Substitutions in a minibinder against an acyl carrier protein

The target was an acyl carrier protein from Streptomycetaceae. Its site was an acidic stretch of helix and adjoining loop, with exposed leucine, methionine and tyrosine side chains among the carboxylates.

Target sequence: MSTVDETQHTWSSDDPVIVRATAIVAQTLGRDAESLRPESVLADGPGADEEGLANVASLLEMELDIDGLYEDAGDWETVGDILDSVHDQTA

Starting minibinder, 85 residues: SRSEYLAELAERIAEEFGEGEMDEESLEELKEVLIEVYRELGASYEEFLRYAKRVLRRLGEKFPEAWDRLKGLIVYLWNYARANR

Here is the predicted structure of the unmutated complex.
């Protein structure tokens, strides 16, 4: 795997929490989990309006038993941004 | 402290609603109680959602069959708090 891209991620794609969070994002937004990558732009697919991202944040917090996504959700642009937020709340 | 009060309140709400069945009437009543807490205490929406989530997760452990509806409730409460921020 190349690491030279503009990735800002410190989490592993194998981390069970990251795998689960990706599935929740995909299910909530109506996307295929296998097609989501950290660089995937949320606005390029369905469901990622303000309400959709609020739904993502609330379900991530509920399912993963974490807090603090409410501040971050307004700034999410990519799937990786969501996963960064989840990682920050689970580390 | 406020944080301790909210945590104790959440436990009491979860215990009261955990004593019966989690039917539609109970879910509607739970929604009203949680909204009342938000309005009455002037809690920040972050504090409210943290404690609401704790209540709903504990009830989901007691009533696994209600989990999808409890998730629907957290989505509702989140959007309610966001709209009334």
């Amino acid at each position: 795997m190349s690491t030279v891209d503009e990735t800002q991620h410190t989490w592993s794609s194998d981390d069970p929490v990251i795998v689960r969070a990706t599935a929740i994002v995909a299910q909530t937004l109506g996307r295929d989990a296998e097609s989501l990558r950290p660089e995937s732009v949320l606005a390029d697919g369905p469901g990622a309006d303000e309400e959709g991202l609020a739904n993502v944040a609330s379900l991530l917090e509920m399912e993963l038993d974490i807090d603090g996504l409410y501040e971050d959700a307004g700034d999410w642009e990519t799937v990786g941004d969501i996963l960064d937020s989840v990682h920050d709340q689970t580390a | 402290s406020r944080s301790e009060y909210l945590a104790e309140l959440a436990e009491r709400i979860a215990e009261e609603f955990g004593e019966g069945e989690m039917d539609e009437e109970s879910l509607e009543e739970l929604k009203e109680v949680l909204i009342e807490v938000y309005r009455e205490l002037g809690a920040s929406y972050e504090e409210f959602l943290r404690y609401a989530k704790r209540v709903l997760r504990r009830l989901g452990e007691k009533f696994p069959e209600a989990w999808d509806r409890l998730k629907g409730l957290i989505v509702y409460l989140w959007n309610y708090a966001r709209a009334n921020r």

All structures and binding outcomes here were computational predictions, and none came from an assay. The binder met the site with helices 3 and 4. Each round modified the current lead, initially the starting design, and substitutions were carried forward only where stated.

In round 1, the p.Arg57Glu + p.Lys71Ala variant showed far poorer predicted binding. Binder Arg57 and Lys71 had formed salt bridges with target Asp65 and Glu63, respectively. The variant could not be placed reliably, but reversing one positive charge and deleting another probably suited this acidic patch badly.

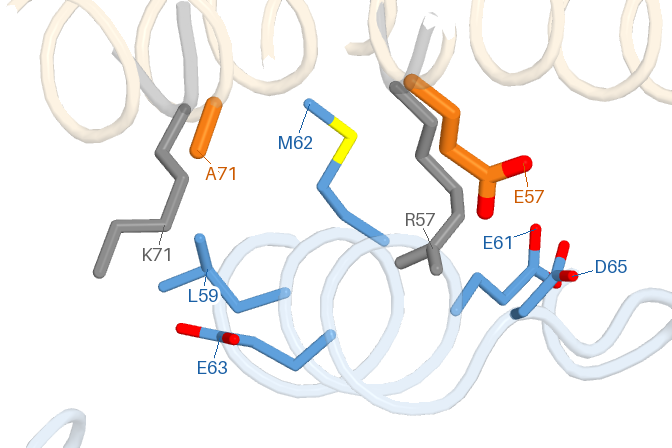
The p.Arg57Glu + p.Lys71Ala variant is overlaid on the earlier pose near target Glu63 and Asp65, with old side chains gray, new ones orange and target residues blue. Each close-up shows one of several predicted models, with close polar atoms joined by dashes; the text follows the consensus of the predictions, so the two can differ.

In round 2, p.Lys53Tyr + p.Ile74Tyr was predicted to bind more weakly than the current lead. Binder Tyr53 hydrogen-bonded to target Asp65 but lacked the lysine's salt bridges to Glu61 and Asp67, while binder Tyr74 added a hydrogen bond to target Glu61. The lost charge may have outweighed these additions.

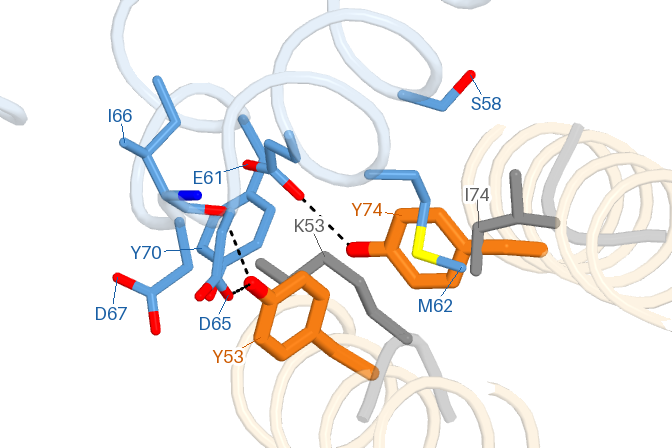
The p.Lys53Tyr + p.Ile74Tyr pair is shown with target Glu61, Met62, Asp65 and Asp67.

For round 3, modeling of p.Glu46Leu + p.Leu70Asn suggested that the binder lost affinity. Binder Glu46 had rested against target Tyr70, and binder Leu70 had only grazed target Met62. No dependable arrangement emerged, so the cause remained unclear.

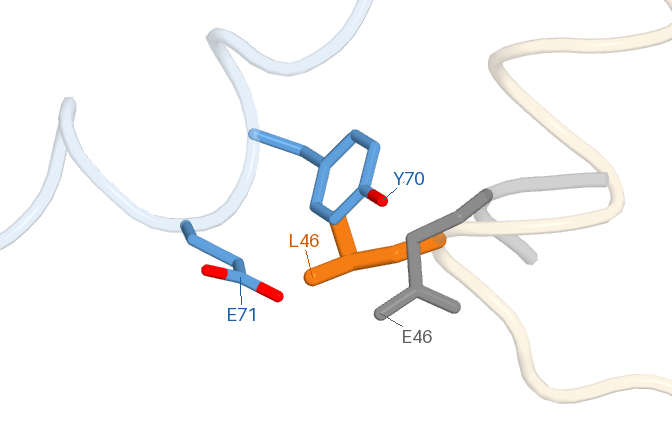
Here p.Glu46Leu is overlaid on the earlier pose beside target Tyr70 and Glu71.

When p.Glu46Lys was modeled in round 4, the stability of the complex was essentially unaffected. Lysine replaced a like-charge encounter with target Glu71 by a salt bridge, but gave up packing against target Tyr70. The two effects may have cancelled.

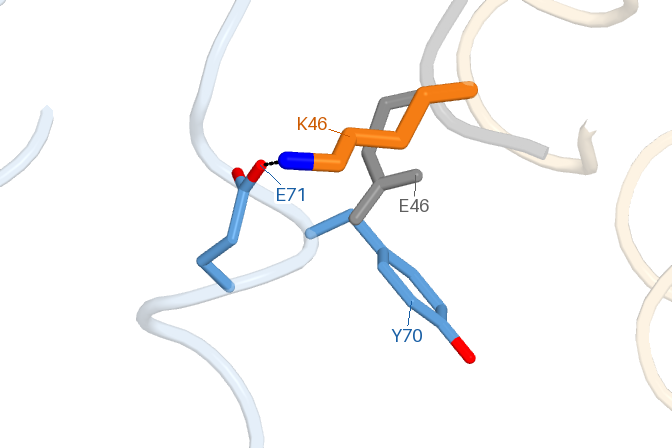
Target Tyr70 and Glu71 are drawn with p.Glu46Lys.

The p.Glu46Asp + p.Arg82Glu variant of round 5 showed poorer predicted binding. Binder Arg82 had paired with target Glu50, which a glutamate would probably repel. The variant's placement was uncertain, however, and shortening binder residue 46 could also have contributed.

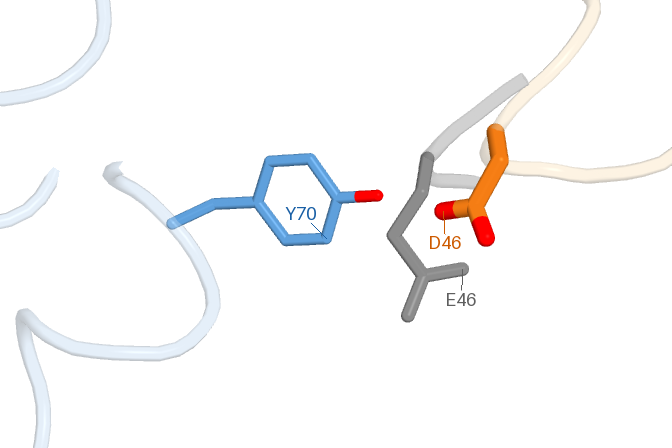
Target Tyr70 is drawn with p.Glu46Asp.

In round 6, p.Arg82Asn gave weaker computed binding than the current lead. The short, neutral asparagine kept neither the salt bridge to target Glu50 nor the packing against Ala54, suggesting that arginine's reach and charge were useful.

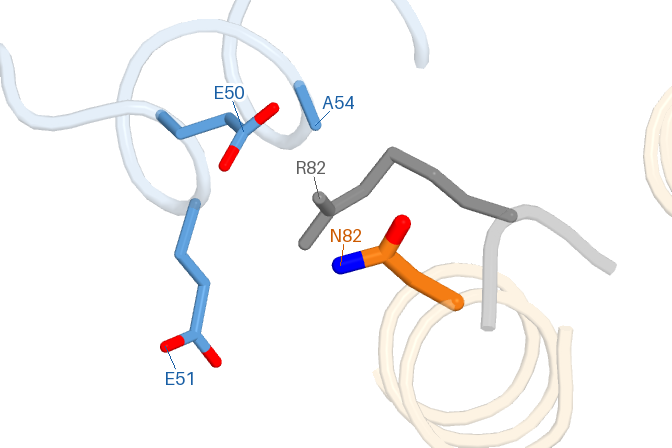
This view shows p.Arg82Asn with target Glu50, Glu51 and Ala54.

Modeling in round 7 suggested that, upon p.Ile74Tyr, the binder gained a great deal of affinity. Isoleucine had touched only target Met62, whereas tyrosine also lay against Ser58 and Glu61 and hydrogen-bonded to the latter. A ring with a polar tip seemed well suited to this boundary between greasy and acidic surface. Binder Lys53 switched a salt bridge from target Glu61 to Asp65, and binder Arg82 lost its bridge to target Glu50. This variant became the current lead, and it implicated p.Lys53Tyr in the loss in round 2.

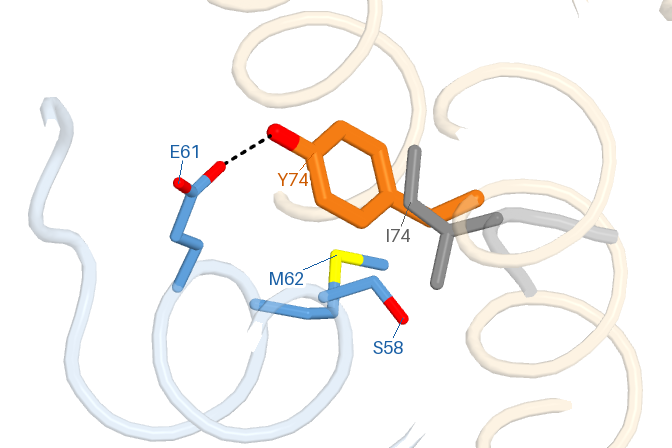
Target Ser58, Glu61 and Met62 are drawn with p.Ile74Tyr.

When p.Trp78Leu was modeled in round 8, the complex was greatly destabilized. Tryptophan had covered target Ala54, Ala57, Ser58 and Tyr70 and hydrogen-bonded to Glu61. Leucine reached only Ser58 and Tyr70, probably leaving the space over the small alanines unfilled.

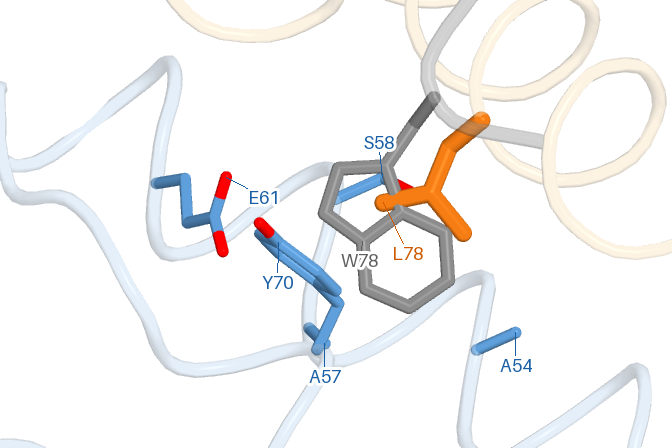
This view shows p.Trp78Leu with target Ala54, Ala57, Ser58 and Tyr70.

In round 9, the p.Leu49Ile + p.Val75Ala variant showed poorer predicted binding. Binder residue 49 went from no lasting contact to brushing target Glu61, while alanine at 75 lost valine's packing against target Leu59. That hydrophobic loss was a plausible cause, though neither substitution was tried alone.

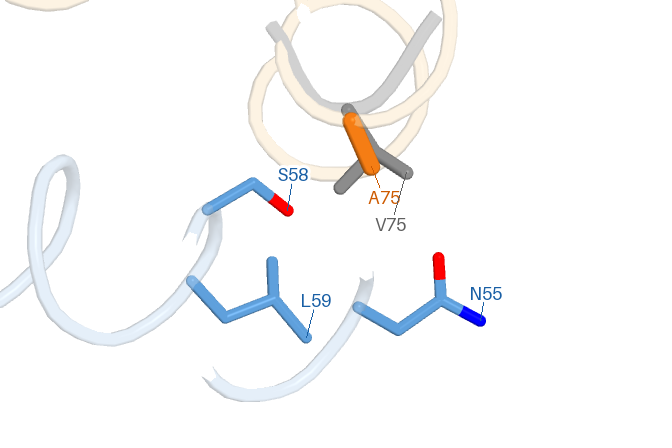
Target Asn55, Ser58 and Leu59 are drawn with p.Val75Ala.

In round 10, p.Val75Trp was about equivalent to the current lead in predicted binding. Tryptophan left target Leu59 for Ala54, Asn55 and Ser58. Unlike alanine, it may have made enough new contact to repay the loss.

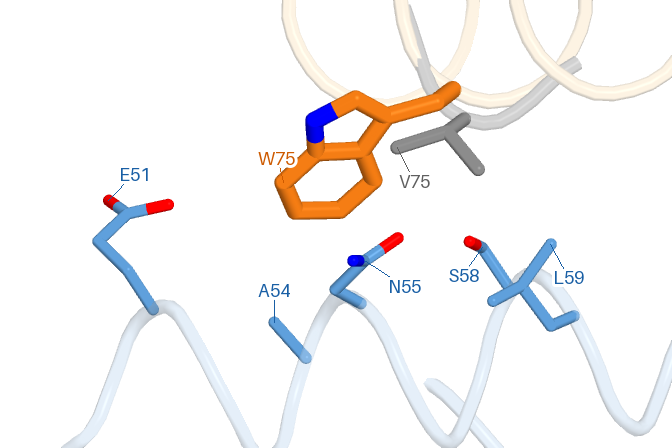
This view shows p.Val75Trp with target Ala54, Asn55, Ser58 and Leu59.

Modeling of p.Tyr74Pro in round 11 suggested a large loss of affinity. Proline still touched target Met62 but lost Ser58 and Glu61, and the binder shifted on the target. Lacking a backbone amide hydrogen, proline probably also disturbed helix 4.

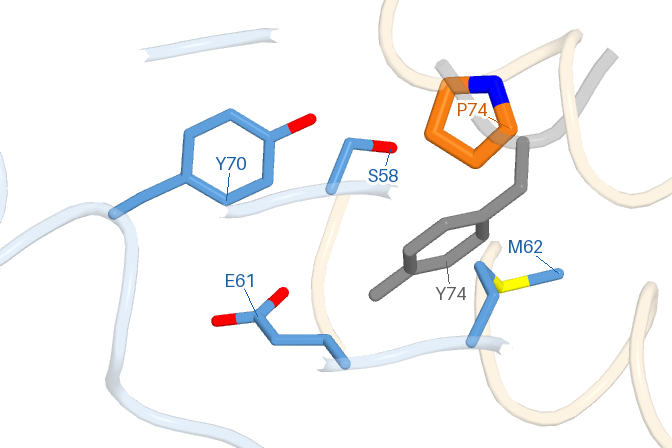
Target Ser58, Glu61 and Met62 are drawn with p.Tyr74Pro.

When p.Glu29Ala was modeled in round 12, the complex was about as stable as before. This position lay in binder helix 2, where neither side chain made lasting contact with the target.

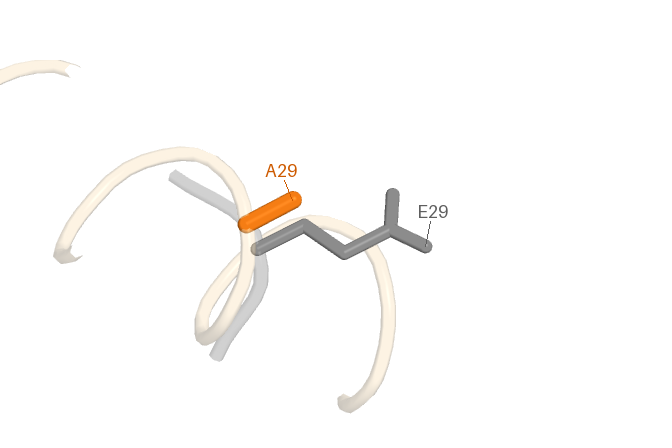
Here p.Glu29Ala appears with no target residue near enough to draw.

The p.Tyr51Phe + p.Trp78Phe variant of round 13 showed better predicted binding. Binder Phe78 still covered target Ala54, Ala57, Ser58 and Tyr70, though without the hydrogen bond to Glu61, and binder residue 51 stayed out of steady contact. Binder Leu49 now met target Tyr70, and binder Arg82 engaged target Glu50 and Ala54. A smaller ring may have let its neighbors settle closer, but neither substitution could be credited alone. Both passed into the current lead.

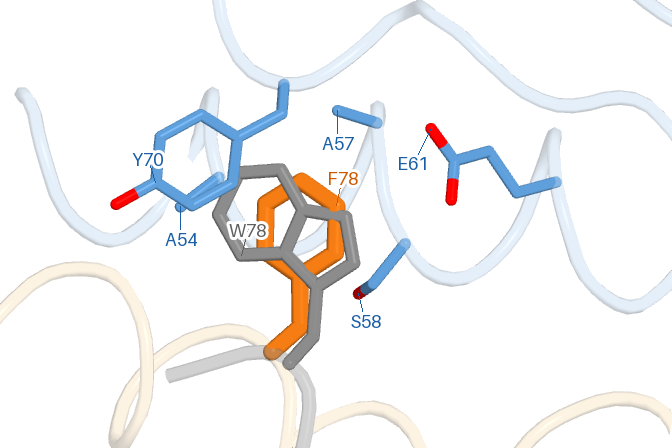
This view shows p.Trp78Phe with target Ala54, Ala57, Ser58 and Tyr70.

In round 14, p.Tyr45Asp gave stronger predicted binding than the current lead and was carried forward. The tyrosine, in helix 3, had touched target Tyr70 and Glu71 and hydrogen-bonded to Glu71. Aspartate hydrogen-bonded to Tyr70 instead, and binder Ala81 also came against that residue. A closer fit around the target's ring may explain why an added negative charge helped on an acidic surface.

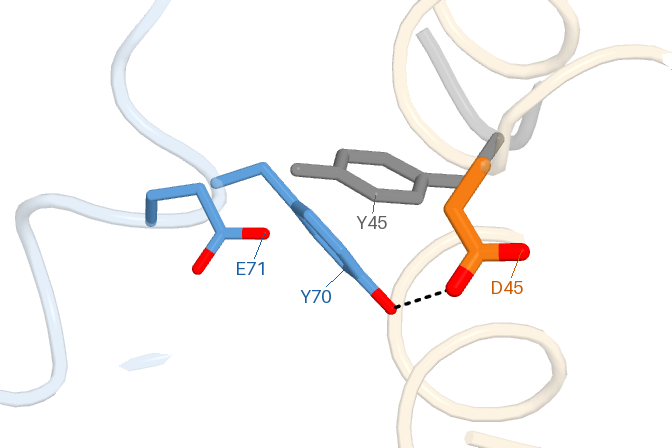
Target Tyr70 and Glu71 are drawn with p.Tyr45Asp.

Modeling in round 15 suggested that, upon p.Glu19Arg, the binder roughly retained its affinity. Neither residue engaged the target from helix 1, so positive charge away from the interface seemed to offer little.

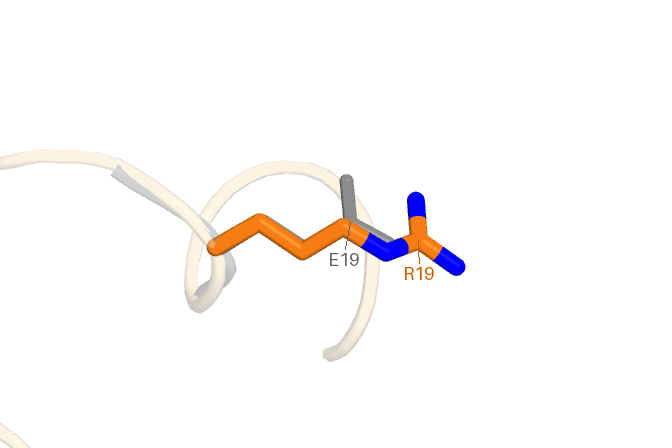
No target residue is close enough to appear with p.Glu19Arg.

When p.Lys53Arg + p.Phe78Tyr was modeled in round 16, the complex was destabilized. Binder Arg53 added a salt bridge to target Glu61, and binder Tyr78 hydrogen-bonded to the backbone of target Tyr70. Binder Ala81, however, lost its packing and backbone hydrogen bond with that tyrosine. Extra bulk may have loosened the fit, though the contacts did not settle the cause.

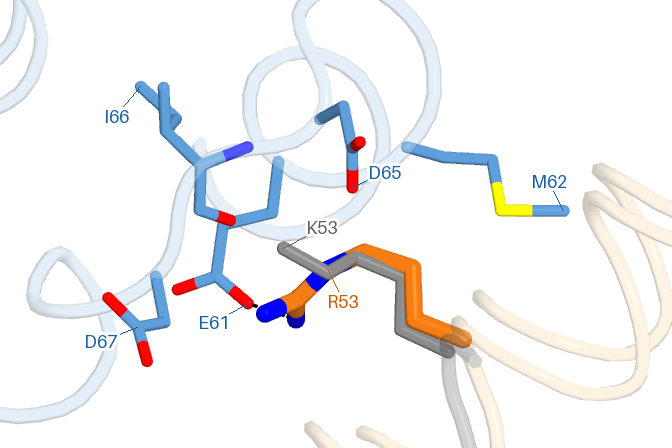
This view shows p.Lys53Arg with target Glu61, Asp65 and Asp67.

In round 17, the p.Glu46Lys + p.Phe78Ile variant showed far poorer predicted binding. Binder residue 46 left target Tyr70 and only brushed Glu71, while binder Ile78 lost target Ala54 and Ala57. Backbone hydrogen bonds from binder Ala81 and Arg82 to target Tyr70 also disappeared. Since p.Glu46Lys had been neutral in an earlier design, the missing ring was the likelier cause, echoing round 8.

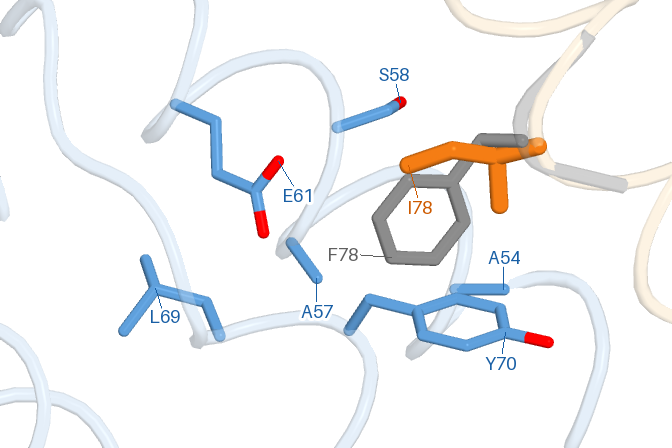
Target Ala54, Ala57, Ser58 and Tyr70 are drawn with p.Phe78Ile.

The best design overall came from round 14. It carried p.Tyr45Asp + p.Tyr51Phe + p.Ile74Tyr + p.Trp78Phe and was predicted to bind far better than the start, with a confidently modeled interface.

Final sequence: SRSEYLAELAERIAEEFGEGEMDEESLEELKEVLIEVYRELGASDEEFLRFAKRVLRRLGEKFPEAWDRLKGLYVYLFNYARANR

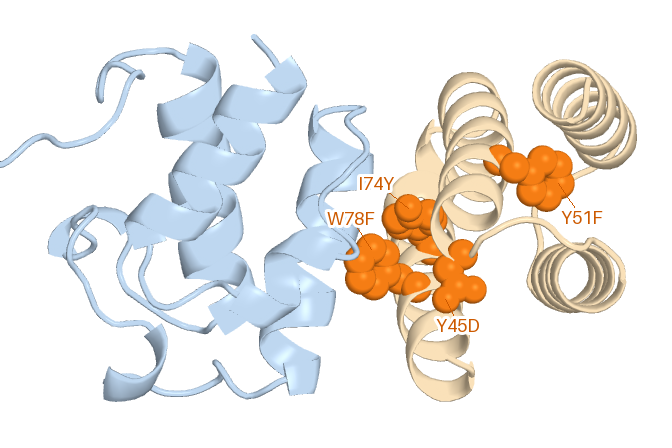
The whole final complex is shown with the target pale blue, the binder pale orange and side chains that differ from the start as orange spheres.

On binder helix 4, the predictions favored tyrosine at 74, covering target Met62 and bonding to Glu61, and an aromatic ring at 78, phenylalanine in the best design, spanning target Ala54 and Ala57. On helix 3, they favored aspartate at 45 against target Tyr70. Around this core they favored keeping positive side chains with direct acidic partners: binder Lys53 and Arg57 at the target's Asp65 to Asp67 loop, binder Lys71 at target Glu63, and binder Arg82 at target Glu50, although only Arg82 was changed alone. The choices to avoid were removing or reversing those charges, proline at 74, a branched aliphatic residue at 78 and, less certainly, alanine at 75.